# Reading mutations at a nanobody interface with bS6

The target is small ribosomal subunit protein bS6 from a Cloacimonadota bacterium.

Target sequence, numbered from its first residue: MRNYEMMIIINTDLSEEDIDKTIDGVTNLIKENNGKISDIDRWGKRHLAYPINKKKEAYYYIIYFQIDSEKIIELEKKYKLMENILRYLILISK

Starting nanobody, the first baseline, also numbered straight through from its first residue: QVQLQESGGGLVQAGGSLRLSCAASGSDGRIIIMGWYRQAPGKQRELVAHSILLLGTYYADSVKGRFTISRDNAKNTVYLQMNSLKPEDTAVYYCNAESPKAGQGPQEYWGQGTQVTVSS

A model of the two together, with the target as the first chain:
């Protein structure tokens, strides 16, 4: 078990409900792989350095979690398939 | 608490260059955003450029192609290379950083500012 933080940016065309469902999807995948969520930090709307799908803004979240390091690759494979996740970055925390 | 120290301001002729630096100290966590704002007399503070982890760099339209932001994460230092300076770039330039704090969301920190004056 290691501590991780994931920076994640999400499509701004989503309703509040669809944003919540997207975040729930992200965290449920962590829990399904025997991970634990420590905190979710909402940074609001931020400017993109380069437009993604013609968008110049995205919602920025940081998710703090714990999981076995061997599961990270499995998480990343699944996150790449989630259309509302524009980009993510997972880093070891601490 | 994060503390920001700017340097590199001064007086320069139009067409000239300056390089601003800002070193951050006292951070307990990862600094997510580092960047520069400026404020001219009688105007609102405006974003000039910032570097956001994951998102890269953003530039205000008024400085694109002339200013370059760069970041040394090992030193928690951000730089602003300002080329082809114009009198309208005259302002106090403020370093800005944002870092998460558990249970409190993003926390924002500001430097004291450095004066940039561009003469015609």

The structures and binding effects described here are all computed, and none of them is an experimental result.

## Mutant 1: H50F

The mutation H50F, at the start of the binder's CDR2, is predicted to diminish binding by a large margin, so the baseline is unchanged. In the baseline, H50 has no lasting contact with the target. With F50 in its place, the model no longer finds a reliable placement for the nanobody on bS6. No lost contact explains this. A plausible inference is that the larger, nonpolar ring is poorly tolerated where the histidine sits, but the contacts cannot confirm it.

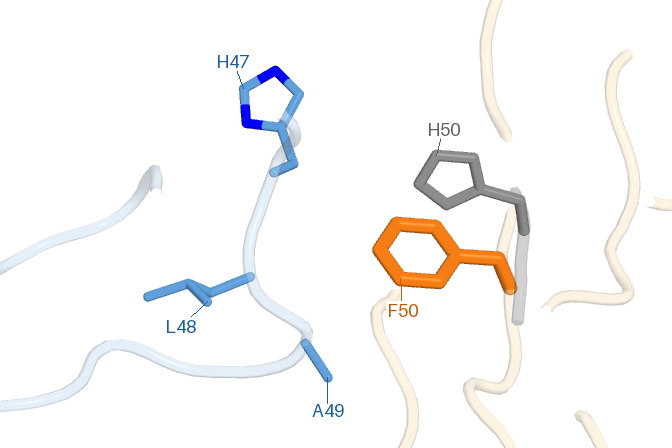
Close-up of H50F, with the old side chain in gray, the new one in orange, and target residues H47, L48 and A49 in blue. In every panel, a dashed line is a polar contact in that particular model; the text goes by what most predictions agree on, which may be fewer bonds.

## Mutant 2: R30H, P100S and P106L

This mutant combines R30H in CDR1 with P100S and P106L in CDR3. Together they are predicted to boost binding, and the triple mutant becomes the baseline.

At position 30, the arginine forms a salt bridge with the target's E5, packs against E5 and L91, and hydrogen-bonds to the backbone of I92. The histidine gives up the salt bridge but keeps the rest. At position 100, proline rests on the target's W43 and Y64; serine leaves W43, stays against Y64, and gains a hydrogen bond to E5. At position 106, leucine covers W43 just as proline does.

Other binder residues change too. Y58 gains a hydrogen bond to the backbone of H47 and a contact with L48, and the backbone of L54 now hydrogen-bonds to R87. E98 loses its contact with W43 and its salt bridge with R46. The new polar contact from S100 may help offset the lost charge pairs, but with three mutations made at once, none can be given the credit.

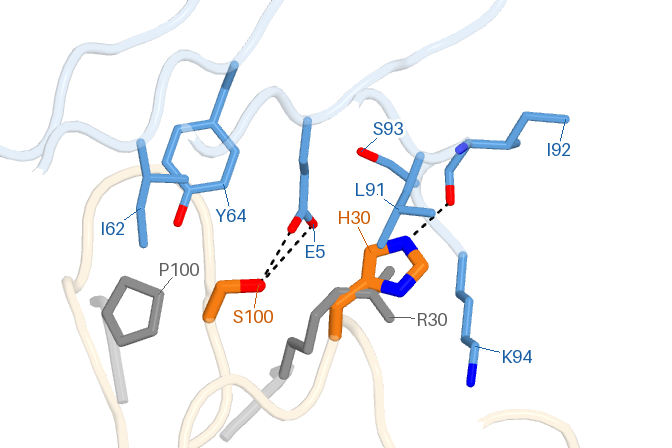
Close-up of R30H and P100S, with target residues E5, I62, Y64, L91, I92, S93 and K94.

## Mutant 3: I33L, L54D and S100M

Here I33L in CDR1, L54D in CDR2 and S100M in CDR3 are made together. Predicted affinity is far lower, and the baseline stays as it was.

In the baseline, I33 sits against the target's W43. L54 is surrounded by M7, I8, I9, R87, Y88 and L89, and its backbone hydrogen-bonds to R87. S100 hydrogen-bonds to E5 and touches Y64. The mutant has no reliable modelled placement, so there are no new contacts to compare. Putting a charged aspartate among so many nonpolar side chains is an obvious suspect, but this mutant cannot separate it from the other two changes.

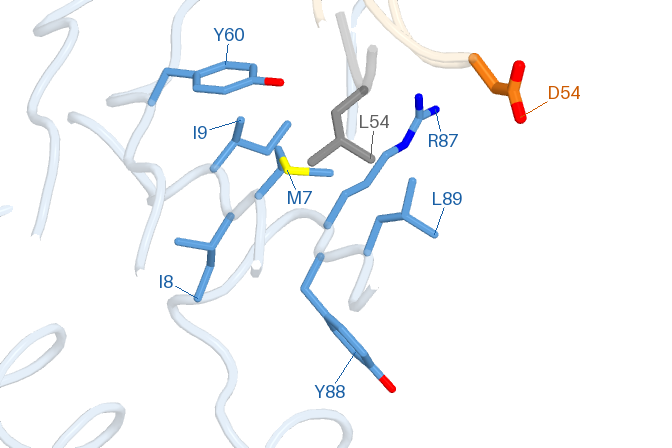
Close-up of L54D, laid onto the earlier design's pose, with target residues M7, I8, I9, Y60, R87, Y88 and L89.

## Mutant 4: H50F on the second baseline

H50F returns, now alongside H30, S100 and L106. Once more it is predicted to diminish binding severely, and the baseline does not move. H50 still makes no lasting contact with bS6, and F50 again leaves the model without a dependable pose. The three changes carried forward from mutant 2 do not make the phenylalanine acceptable, and the contacts still offer no direct explanation.

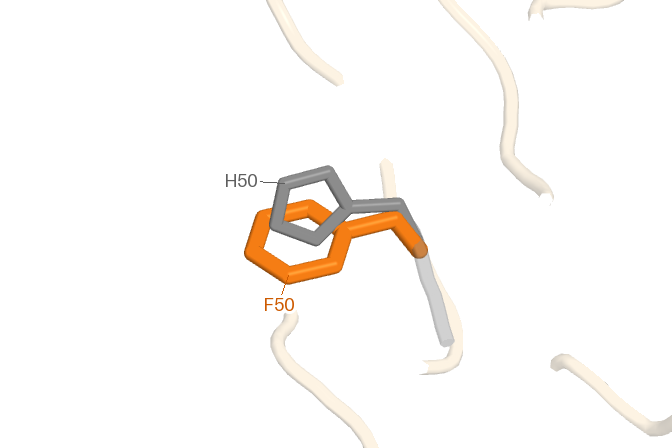
Close-up of H50F, laid onto the earlier design's pose, where no target residue is close enough to be drawn.

## Mutant 5: G29N, I32K and L55D

This mutant carries G29N and I32K in CDR1 and L55D in CDR2. The combination is predicted to diminish binding greatly, so the baseline is kept.

G29 makes only marginal contact with the target's E5. The other two positions are more involved: I32 lies against M7, W43 and I62, while L55 packs against I9, R46 and Y60 and pairs with A49 through a backbone-to-backbone hydrogen bond. None of the replacements has a trustworthy modelled position. Two nonpolar side chains become charged in largely nonpolar surroundings, which probably costs binding, although the share owed to each mutation is unknown.

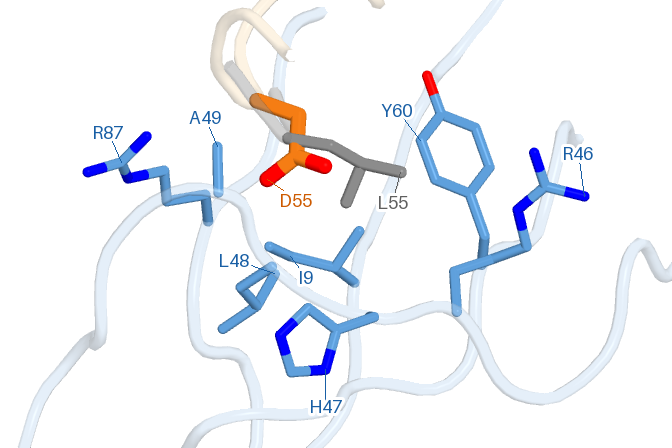
Close-up of L55D, laid onto the earlier design's pose, with target residues I9, R46, H47, L48, A49, Y60 and R87.

## Mutant 6: Y58F

Y58F, in CDR2, is predicted to boost binding and is carried forward into the baseline. In the old baseline, the side chain of Y58 hydrogen-bonds to the backbone of the target's H47 and A49 and packs against L48 and A49. F58 cannot make those hydrogen bonds, because it lacks the hydroxyl group. It keeps its contact with L48 and A49 and adds one with H47. The inference is that a fully nonpolar ring suits this patch better than one with a polar group that must be kept satisfied. It also shows that a lost hydrogen bond need not mean a weaker prediction.

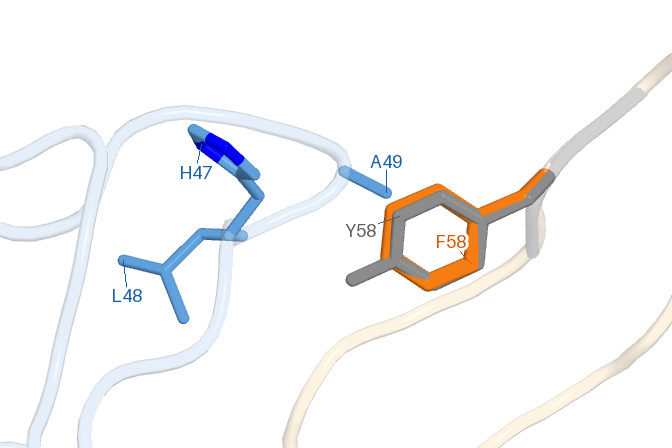
Close-up of Y58F, with target residues H47, L48 and A49.

## Mutant 7: G103A

With G103A, in CDR3, predicted affinity is lower, and the baseline remains in place. The backbone of residue 103 hydrogen-bonds to the target's D39 both before and after the change, and the added methyl group makes no new contact. The visible loss is nearby, where the backbone of K101 no longer hydrogen-bonds to Y64. That loss may account for some of the drop.

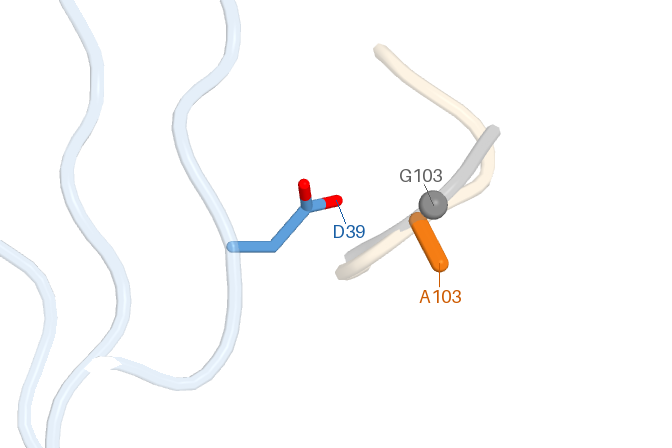
Close-up of G103A, with target residue D39.

## Mutant 8: F58Y, E98K and S100A

This mutant reverses the earlier change at 58 with F58Y and adds E98K and S100A in CDR3. As a set, they are predicted to diminish binding, and the baseline is retained.

Y58 recovers its hydrogen bonds to the backbone of H47 and A49 but gives up packing on H47. Residue 98 has no lasting contact with the target as either glutamate or lysine. At 100, alanine loses serine's hydrogen bond to E5 and only grazes E5, I62 and Y64. Alanine's lack of a polar group may be part of the cost. The result also agrees with the preference for F58 seen in mutant 6, but the three effects cannot be separated.

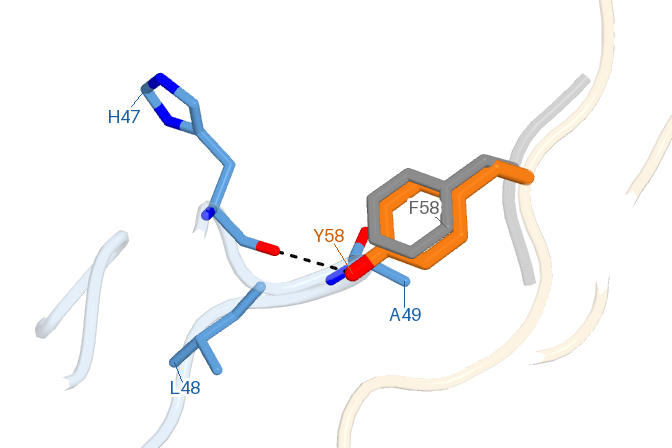
Close-up of F58Y, with target residues H47, L48 and A49.

## Mutant 9: S100M

S100M, seen earlier in a group, now stands alone. Predicted affinity falls steeply, and the baseline holds. S100 hydrogen-bonds to the target's E5 and packs against Y64, whereas M100 leaves the model with no pose it can trust. Methionine is longer and cannot replace the hydrogen bond to E5, which is a likely reason for the drop. This one change is enough for a large predicted loss, so mutant 3 does not by itself show that L54D is harmful.

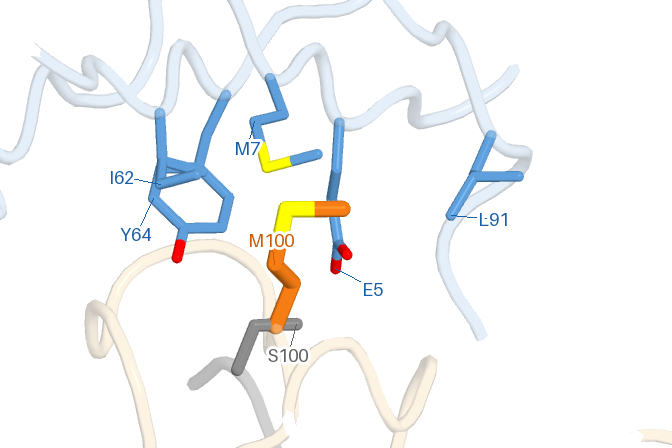
Close-up of S100M, with target residues E5, M7, I62, Y64 and L91.

## Mutant 10: H30R, A102Q and L106P

H30R and L106P restore two residues of the starting design, and A102Q is new. Combined, they are predicted to diminish binding by a wide margin, leaving the baseline as it is.

Locally, little seems wrong. R30 regains its salt bridge with the target's E5 while keeping L91 and the backbone of I92. Q102 still packs against Y64 and adds a backbone hydrogen bond to it. P106 still covers W43. The whole pose shifts, however. The backbone of L53 loses its hydrogen bond to Y60, and L54 leaves M7 and I9 for L89, while I52 picks up M7 and Y60. The disturbed CDR2 contacts may outweigh the regained salt bridge, though which mutation causes the shift is unclear.

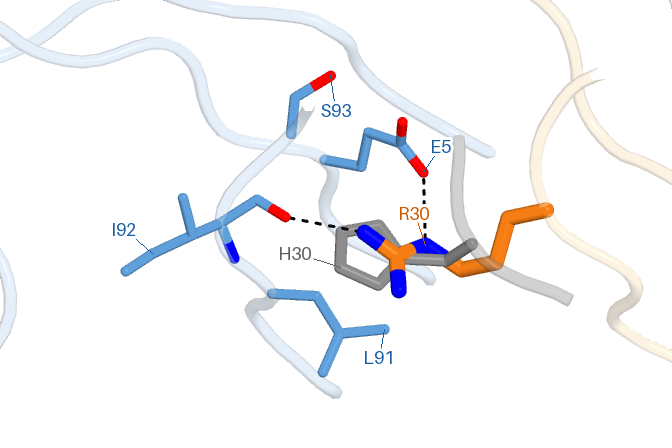
Close-up of H30R, with target residues E5, L91, I92 and S93.

## Mutant 11: H50F alongside F58

H50F is now placed on the baseline that contains F58. It is again predicted to diminish binding drastically, and the baseline stands. As before, H50 has no steady target contact to lose, and F50 yields no credible pose. Across three baselines the prediction is consistent, yet its cause remains hidden from the contact pattern.

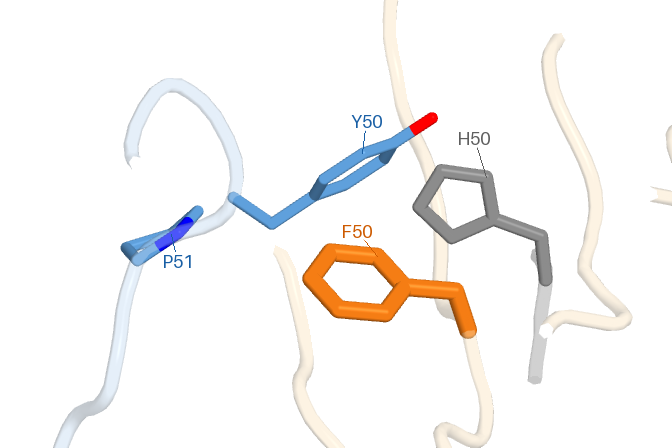
Close-up of H50F, with target residues Y50 and P51.

## Mutant 12: G103Y

G103Y is predicted to boost binding and joins the baseline. The backbone hydrogen bond from residue 103 to the target's D39 survives. The tyrosine side chain also hydrogen-bonds to the backbone of S38 and packs against S38 and D39. Unlike the small methyl group of A103, this side chain is large enough to make contacts of its own, which probably explains the gain.

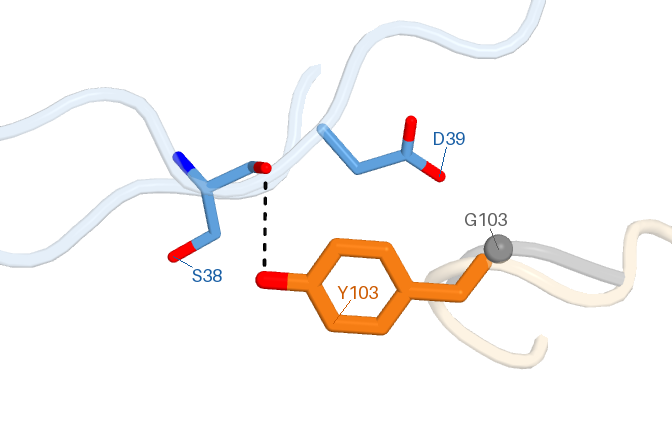
Close-up of G103Y, with target residues S38 and D39.

## Mutant 13: L54F

L54F, in CDR2, sends predicted affinity sharply lower, so the baseline is not replaced. L54 packs against the target's M7, I9, R87 and Y88, and its backbone hydrogen-bonds to R87. F54 has no reliable modelled placement. Both side chains are nonpolar, so polarity is not the problem here; the bulkier ring may simply not fit the space leucine fills.

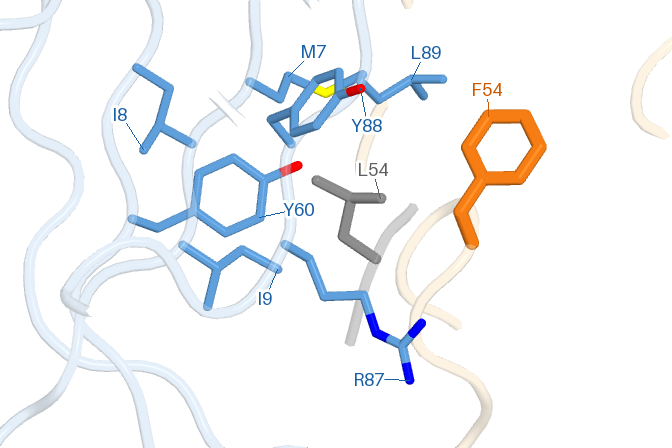
Close-up of L54F, with target residues M7, I8, I9, Y60, R87, Y88 and L89.

## Mutant 14: L53I

L53I, next door in CDR2, leaves predicted affinity essentially unchanged, and the baseline is kept. The backbone hydrogen bond from residue 53 to the target's Y60 persists, and I53 adds packing on M7. Meanwhile L54 gains contact with I8 but loses its backbone hydrogen bond to R87. These small gains and losses may cancel, as might be expected when one nonpolar side chain replaces another of the same size.

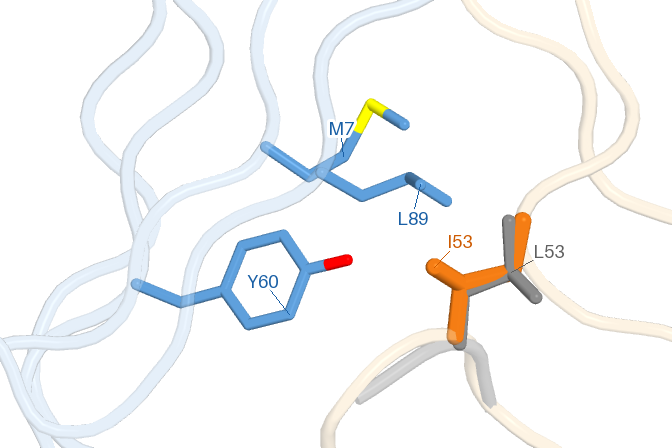
Close-up of L53I, with target residues M7, Y60 and L89.

## Mutant 15: L54D

Here L54D is tested by itself. It is predicted to diminish binding heavily, and the baseline persists. The leucine's contacts with M7, I9, R87 and Y88 have no modelled counterpart, since D54 gives no dependable pose. Aspartate is charged and offers little nonpolar surface to M7 and I9, which likely outweighs any attraction to the positively charged R87. Unlike mutant 3, this result belongs to L54D alone.

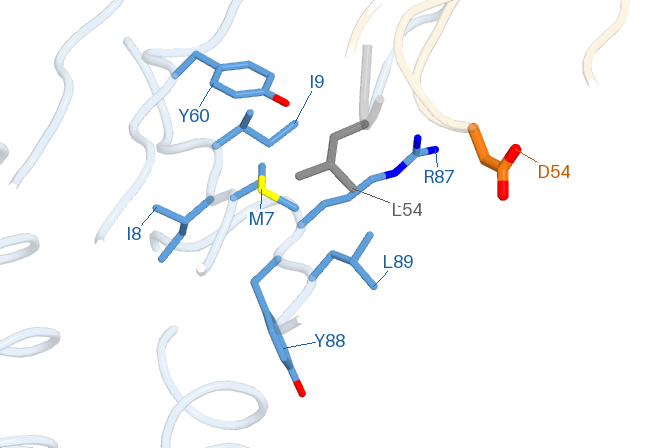
Close-up of L54D, laid onto the earlier design's pose, with target residues M7, I8, I9, Y60, R87, Y88 and L89.

## Mutant 16: I32H

With I32H, in CDR1, predicted affinity is lower, and the baseline is unchanged. I32 packs against the target's M7 and W43. H32 keeps both, adds I62, and hydrogen-bonds to E5, so its own contacts look richer. The losses are elsewhere: I52 leaves W43, the backbone of L54 loses its hydrogen bond to R87, and S100 trades E5 for D41. L53 gains M7 and L54 gains I8, but this does not appear to compensate. A polar ring may be a poorer match than isoleucine for this mostly nonpolar spot.

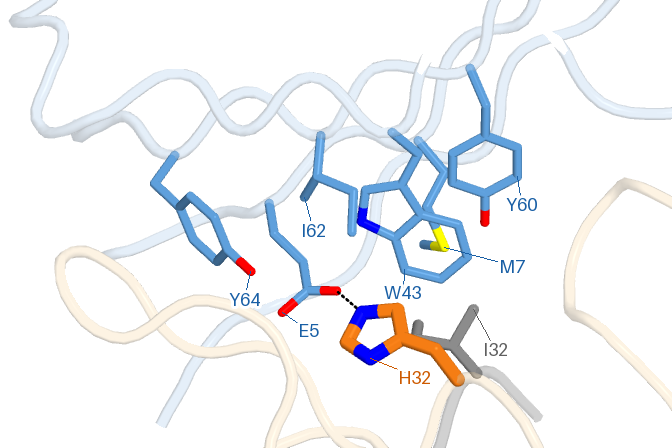
Close-up of I32H, with target residues E5, M7, W43, Y60, I62 and Y64.

## The overall best design

The best design is the baseline set by mutant 12. It differs from the starting nanobody by R30H, Y58F, P100S, G103Y and P106L, and its predicted affinity is far higher.

Final nanobody sequence: QVQLQESGGGLVQAGGSLRLSCAASGSDGHIIIMGWYRQAPGKQRELVAHSILLLGTFYADSVKGRFTISRDNAKNTVYLQMNSLKPEDTAVYYCNAESSKAYQGLQEYWGQGTQVTVSS

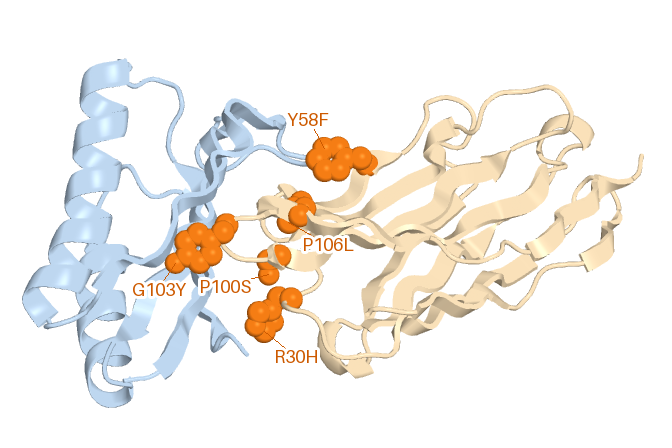
The whole final complex, with the target in pale blue, the binder in pale orange, and the side chains that differ from the start shown as orange spheres.

## What this target wants from a binder

The predictions favor a nonpolar CDR2 centered on L54, which sits among the target's M7, I9, R87 and Y88. Leucine suits this position, while both the larger phenylalanine and the charged aspartate are predicted to be very costly. Position 53 is more forgiving, accepting leucine or isoleucine. At 58, phenylalanine is favored over tyrosine against H47, L48 and A49.

In CDR1, a nonpolar residue at 32 is preferred near M7 and W43. Charge at 32 or 55 looks risky, although those changes were only modelled together. Histidine at 30 belongs to the best design, but its separate contribution is untested.

In CDR3, position 100 favors a small polar side chain such as serine, which can reach E5; methionine is strongly disfavored, and alanine appeared only in a weaker combination. Position 103 rewards a tyrosine that can reach S38 and D39, whereas alanine does worse than glycine. Leucine at 106 covers W43, but its own effect was never isolated.

Finally, the predictions advise against phenylalanine at 50, even though the histidine there touches nothing on the target. A position without contacts is not necessarily free to change, and an added hydrogen bond or salt bridge is not necessarily a gain.